Designing a minibinder against subtilisin inhibitor 1

The target, subtilisin inhibitor 1 from grasses (Poaceae): MVMIDDDLKTSWPEVVGMDLFWAAAKIHSDRPDVLVEVHKVGDNSDPGYDPKRVRMFVDKDGIVAQTPVIG

The starting binder, 85 residues long: SNEEILSRLPRRLVIALMEGAPQDERLRAAEEFIKEAVKSDAELLKSYLIFVEFMREKMKDKDPKLFEILSKGEEDLKKAIEAAQ

The site spanned a target helix bearing Leu20, Phe21, Trp22 and His28, a strand from Leu35 to Lys40, and nearby loops. The binder met it with helices 1 and 3. All structures and binding outcomes here came from prediction, and none was measured. Each trial made edits to the baseline, the best binder up to that point.

Trial 1 made Val14→Met and Lys58→His, and the design was predicted to bind more weakly. Binder position 14 still touched target Phe21, but His58 lost the lysine's contact with that ring and its salt bridge to target Asp19, the likelier cost.

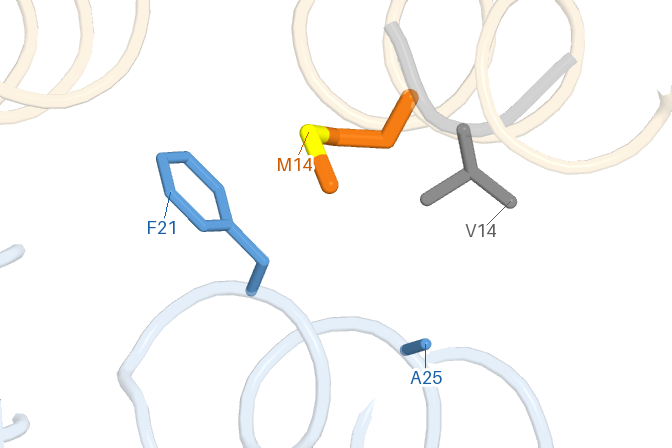
Val14→Met, with the old side chain gray, the new one orange, and target Phe21 and Ala25 blue. Throughout, dashed lines are the polar contacts of just the one model drawn; the discussion ignores those that don't recur across predictions.

Trial 2 combined Val14→Ala, Asp24→Glu, Phe54→Arg and Glu74→Arg, and was predicted to bind far more weakly. No reliable pose emerged. Binder Phe54 had rested against target Leu20 and the Lys60 to Gly62 loop, where a charge may have fitted poorly.

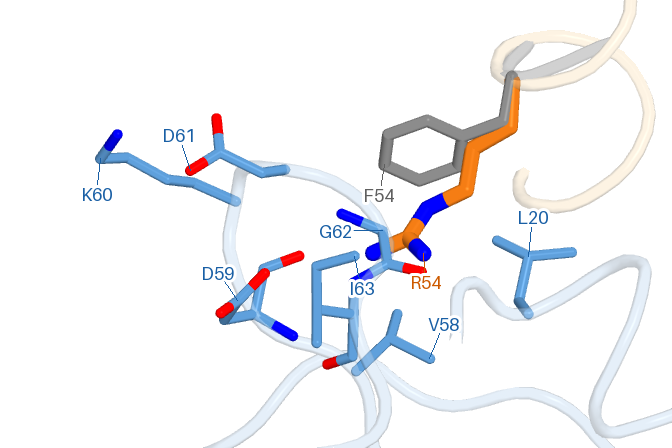
Phe54→Arg, overlaid on the earlier pose, near target Leu20, Val58 and Gly62.

With Arg11→Met and Val14→Ile, trial 3 was predicted to bind more tightly. Binder Met11 kept the contact with target His28 and added Ala24, while binder Ile14 stayed on target Phe21. Greater hydrophobic cover plausibly suited this helix face. Both edits entered the baseline.

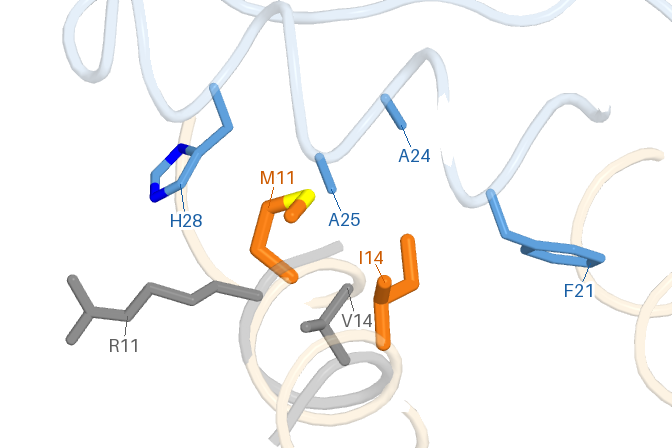
Arg11→Met and Val14→Ile beside target Phe21, Ala24, Ala25 and His28.

Trial 4 tried Met11→Ser, Met18→Tyr and Ser47→Val, and predicted binding was far weaker. The binder could not be placed with confidence. Valine lacked the hydroxyl through which binder Ser47 could hydrogen-bond to the backbone of target Val38, but the other edits also altered contact residues.

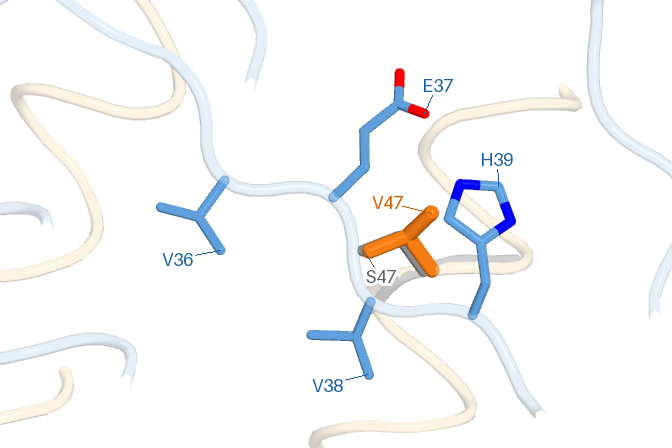
Ser47→Val, overlaid on the earlier pose, near target Glu37 and Val38.

Trial 5, Met11→Leu with Phe54→Leu, was predicted to bind more weakly. Binder Leu11 still reached target His28. Binder Leu54 kept target Leu20 and Gly62 but lost Phe21, Val58, Lys60 and Asp61, suggesting that leucine was too small to span the patch.

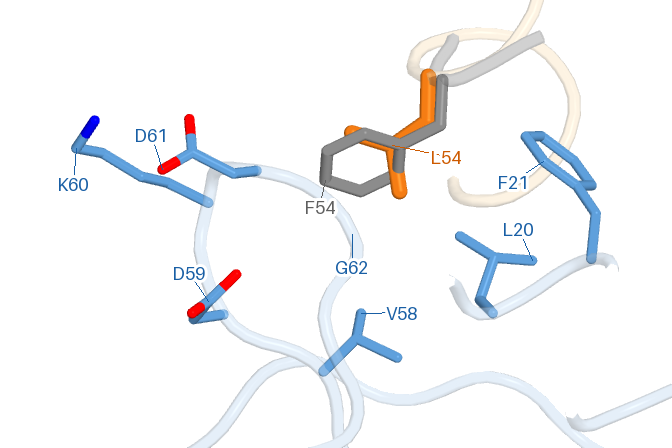
Phe54→Leu among target Leu20, Phe21, Val58 and Gly62.

In trial 6, Met11→Arg and Met18→Glu weakened predicted binding. Binder Arg11 made no lasting contact, and Glu18 kept target Trp22 but lost target Ala25. Both edits put charges where methionines had covered nonpolar surface, a likely penalty.

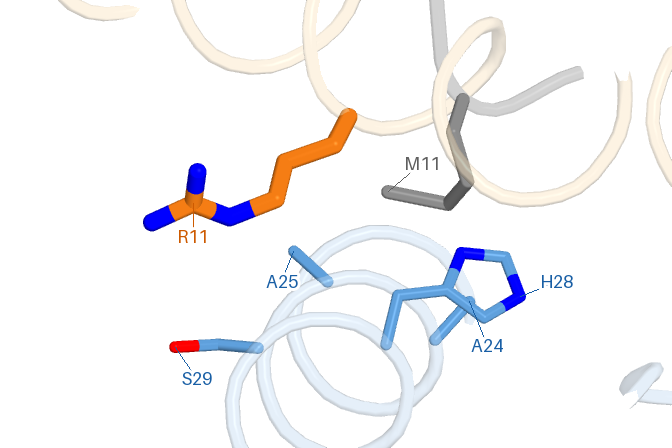
Met11→Arg near target Ala24, Ala25 and His28.

Trial 7 introduced Glu3→Leu, Met11→Gln, Ile50→Thr and Phe54→Tyr, and was predicted to bind far more weakly. The pose was too uncertain to read contacts from. Binder positions 11, 50 and 54 all became more polar, which may have undermined their packing.

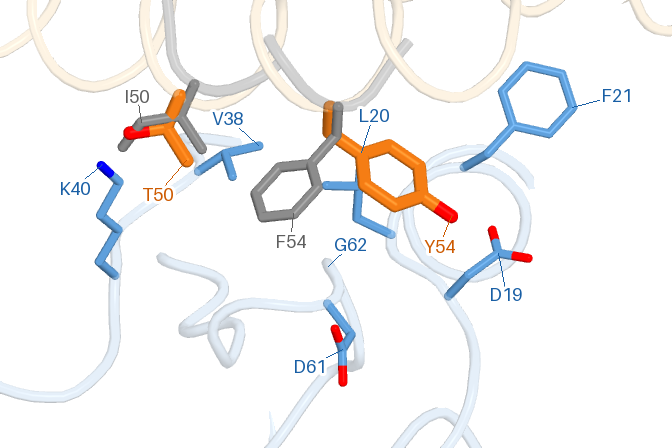
Phe54→Tyr and Ile50→Thr near target Leu20, Phe21, Val38 and Lys40.

Met11→Arg, Glu19→Phe, Phe51→Ser and Leu66→Val made up trial 8, and the binder was expected to bind far more weakly. Binder Phe51 had lain against target Leu20 and Phe21, whereas serine only grazed the surface. A new contact between binder Phe19 and target Trp22 evidently did not offset the other changes.

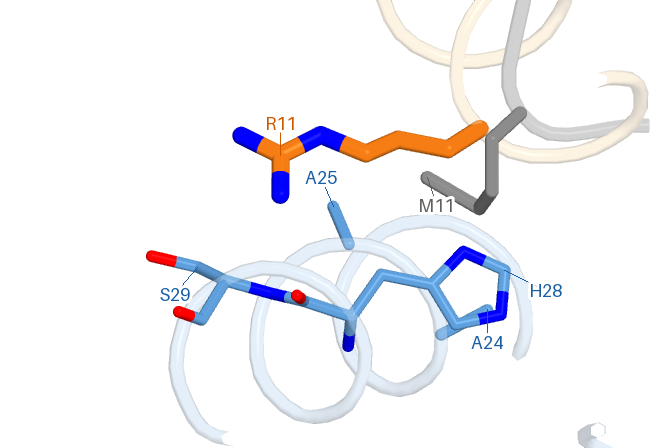
Met11→Arg beside target Ala24, His28 and Ser29.

Trial 9 paired Pro10→Gln with Glu43→Arg and was predicted to bind more tightly. Neither old residue had a stable contact in the baseline. Binder Gln10 now hydrogen-bonded to target His28, and binder Arg43 formed a salt bridge with target Asp46, despite the target's nearby Arg53. Either polar pairing could have helped, and both edits were kept.

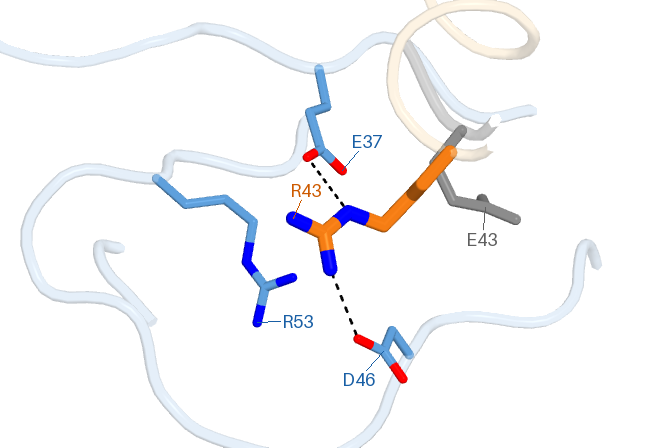
Glu43→Arg near target Glu37, Asp46 and Arg53.

Trial 10 made Glu3→Arg, Leu44→Glu and Phe51→Leu, and predicted binding tightened. Binder Arg3 gained a salt bridge to target Asp50, and binder Gln10 added a hydrogen bond to the backbone of target Val36. These gains apparently outweighed several costs: binder Glu44 sat near the like-charged target Glu37, binder Leu51 touched only target Val38, and binder Lys58 lost its salt bridge. All three edits joined the baseline.

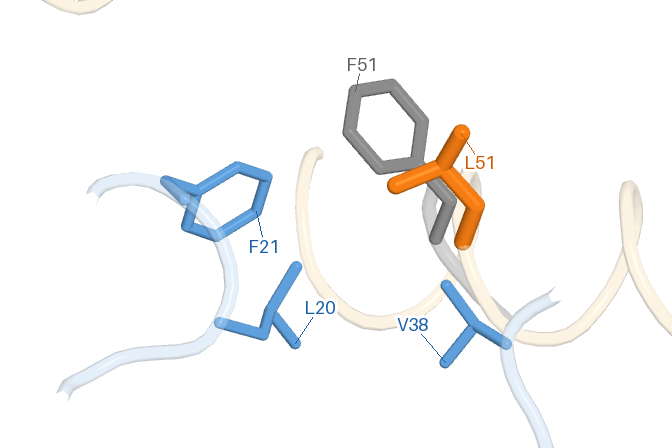
Phe51→Leu beside target Leu20, Phe21 and Val38.

With Arg3→Ile, Ser7→His, Phe54→Tyr and Lys58→Leu, trial 11 was predicted to bind more weakly. The salt bridge to target Asp50 disappeared, binder Tyr54 missed target Val58 and Lys60, and binder Gln10 let go of target His28. Any of these losses could have mattered.

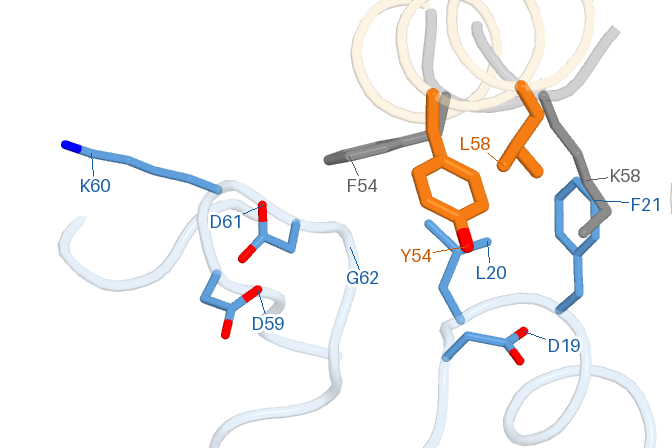
Phe54→Tyr and Lys58→Leu near target Asp19, Leu20 and Phe21.

Trial 12, Ile15→Phe with Phe54→Ser, was predicted to bind about as tightly as the baseline, which stayed in place. Binder Ser54 retained only target Phe21, but binder Phe15 reached target Ala25, His28 and Ser29, and binder Lys58 regained target Asp19. Gains elsewhere may thus have balanced the loss of the ring at 54.

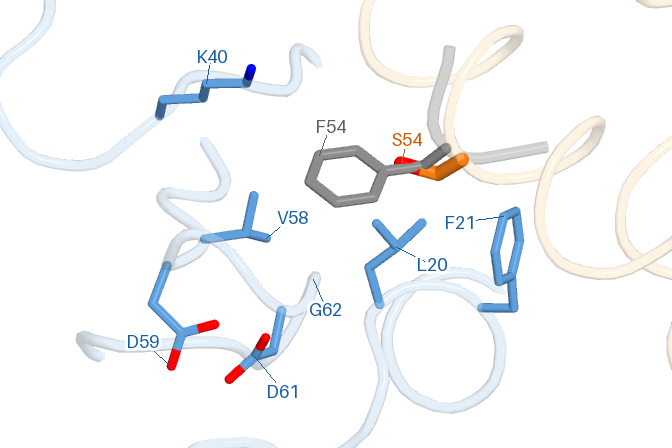
Phe54→Ser among target Leu20, Phe21, Val58 and Gly62.

In trial 13, Gln10→Asn, Met11→Arg, Leu51→Ile and Phe54→Arg gave far weaker predicted binding. The shorter binder Asn10 lost the hydrogen bonds to target His28 and Val36, probably for lack of reach. Binder Arg54 found a salt bridge with target Asp19, but that did not rescue the combination.

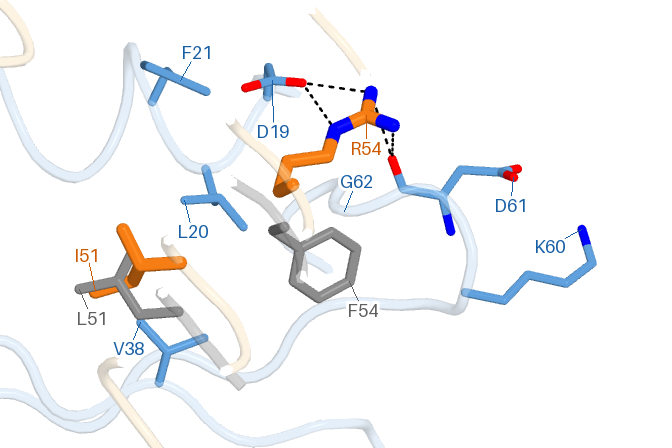
Phe54→Arg and Leu51→Ile near target Asp19, Leu20, Phe21 and Val38.

Trial 14 combined Ile15→Phe, Ser47→Thr, Ile69→Val and Lys79→Arg, and was predicted to bind more tightly. Binder Phe15 settled against target Ala25 and His28, where isoleucine had made no regular contact. Binder Thr47 lost the hydrogen bond to target Val38 but touched Glu37 and His39, while positions 69 and 79 stayed off the interface. The added ring was a plausible cause, though it was never tested alone. All four edits were carried forward.

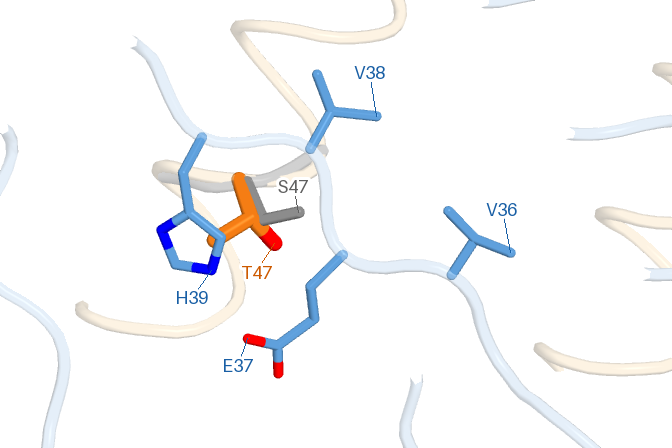
Ser47→Thr beside target Glu37, Val38 and His39.

Ser7→Tyr and Ile14→Tyr, in trial 15, left the binder predicted to bind far more weakly. The pose shifted, and binder Tyr7 lay on the target helix, away from the Val34 backbone that serine had bonded. Binder Arg3 lost target Asp50, and binder Gln10 lost target His28. The larger rings probably did not fit the earlier arrangement.

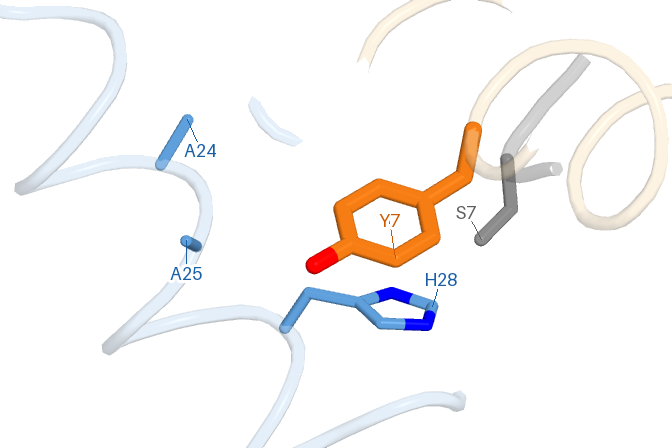
Ser7→Tyr, with the old binder overlaid on the new pose, near target Ala24, Ala25 and His28.

Trial 16 tried Ile14→Arg, Met18→Trp and Arg43→Tyr, and modelled binding weakened sharply. Binder Arg14 and Tyr43 both made new hydrogen bonds, but the salt bridge to target Asp46 vanished, binder Trp18 missed target Trp22, and binder Phe15 came off the target helix. The new bonds seemingly could not replace what they displaced.

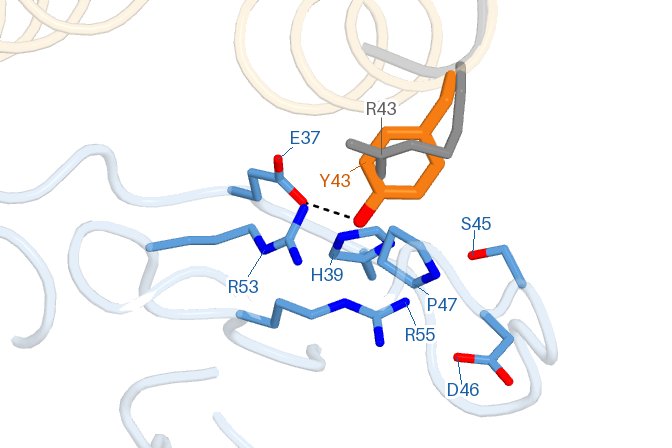
Arg43→Tyr among target Glu37, His39, Asp46 and Arg55.

Trial 17 made Arg3→Tyr, Glu44→Trp and Ile50→Tyr, and was predicted to bind far more weakly. Every new ring touched the target, and binder Tyr50 hydrogen-bonded to target Asp43. Apart from the lost salt bridge to target Asp50, the contacts did little to explain so large a drop.

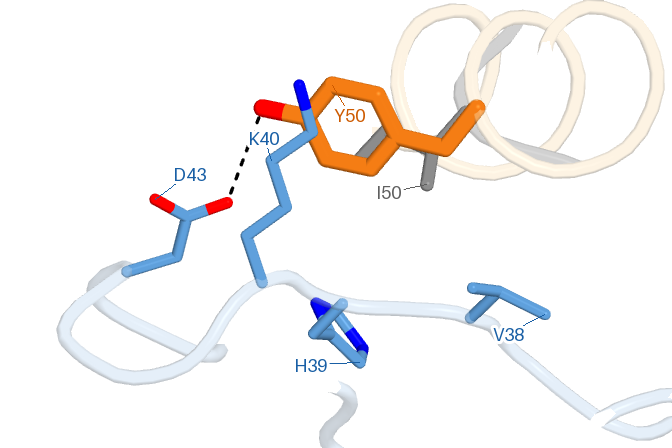
Ile50→Tyr beside target Val38, His39, Lys40 and Asp43.

With Met11→Val, Arg43→Glu, Leu51→Ile and Lys65→Glu, trial 18 was expected to bind far more weakly. Binder position 43 traded its salt bridge to target Asp46 for probable repulsion from target Glu37. Binder Val11 only brushed the target helix, and binder Ser7 lost its bond to target Val34.

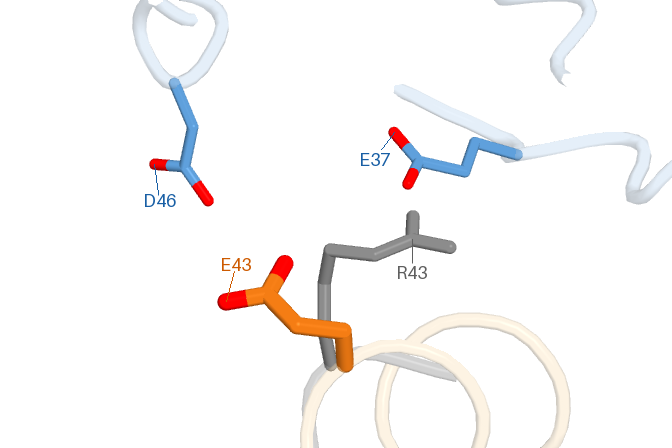
Arg43→Glu, with the old binder overlaid on the new pose, near target Glu37 and Asp46.

The best design came from trial 14. It had a confidently modelled interface and was predicted to bind far more tightly than the start. It carried Glu3→Arg, Pro10→Gln, Arg11→Met, Val14→Ile, Ile15→Phe, Glu43→Arg, Leu44→Glu, Ser47→Thr, Phe51→Leu, Ile69→Val and Lys79→Arg.

Its sequence: SNREILSRLQMRLIFALMEGAPQDERLRAAEEFIKEAVKSDARELKTYLILVEFMREKMKDKDPKLFEVLSKGEEDLKRAIEAAQ

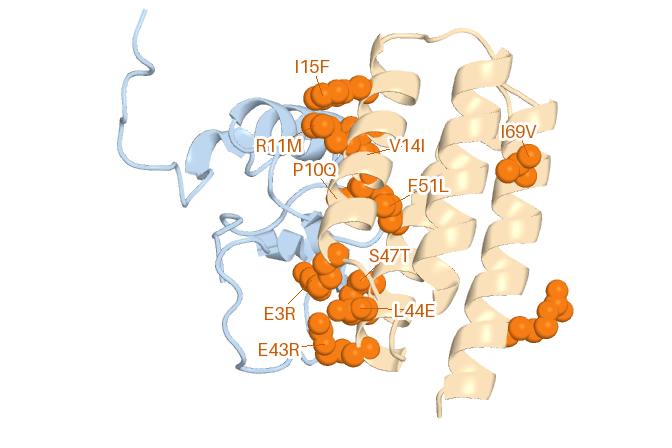
The whole final complex, with the target pale blue, the binder pale orange, and side chains that differ from the start as orange spheres.

The predictions favored hydrophobic cover for the target helix from Phe21 to His28, supplied by binder Met11, Ile14, Phe15 and Met18. On binder helix 3, they favored Ile50 and Leu51 against target Val38, and Phe54 across target Leu20, Phe21 and Val58, although serine at 54 was tolerated when Phe15 arrived with it. Around this core they favored matched polar groups: arginines at binder positions 3 and 43 for target Asp50 and Asp46, a small Ser7 for the target's Val34 backbone, and a Gln10 long enough to reach target His28 and Val36.

They disfavored designs with polar or charged residues at binder position 11, tyrosines at 7 and 14, or replacements for either of those arginines, even when new contacts appeared. Because every trial changed several residues, these preferences at single positions remained inferences.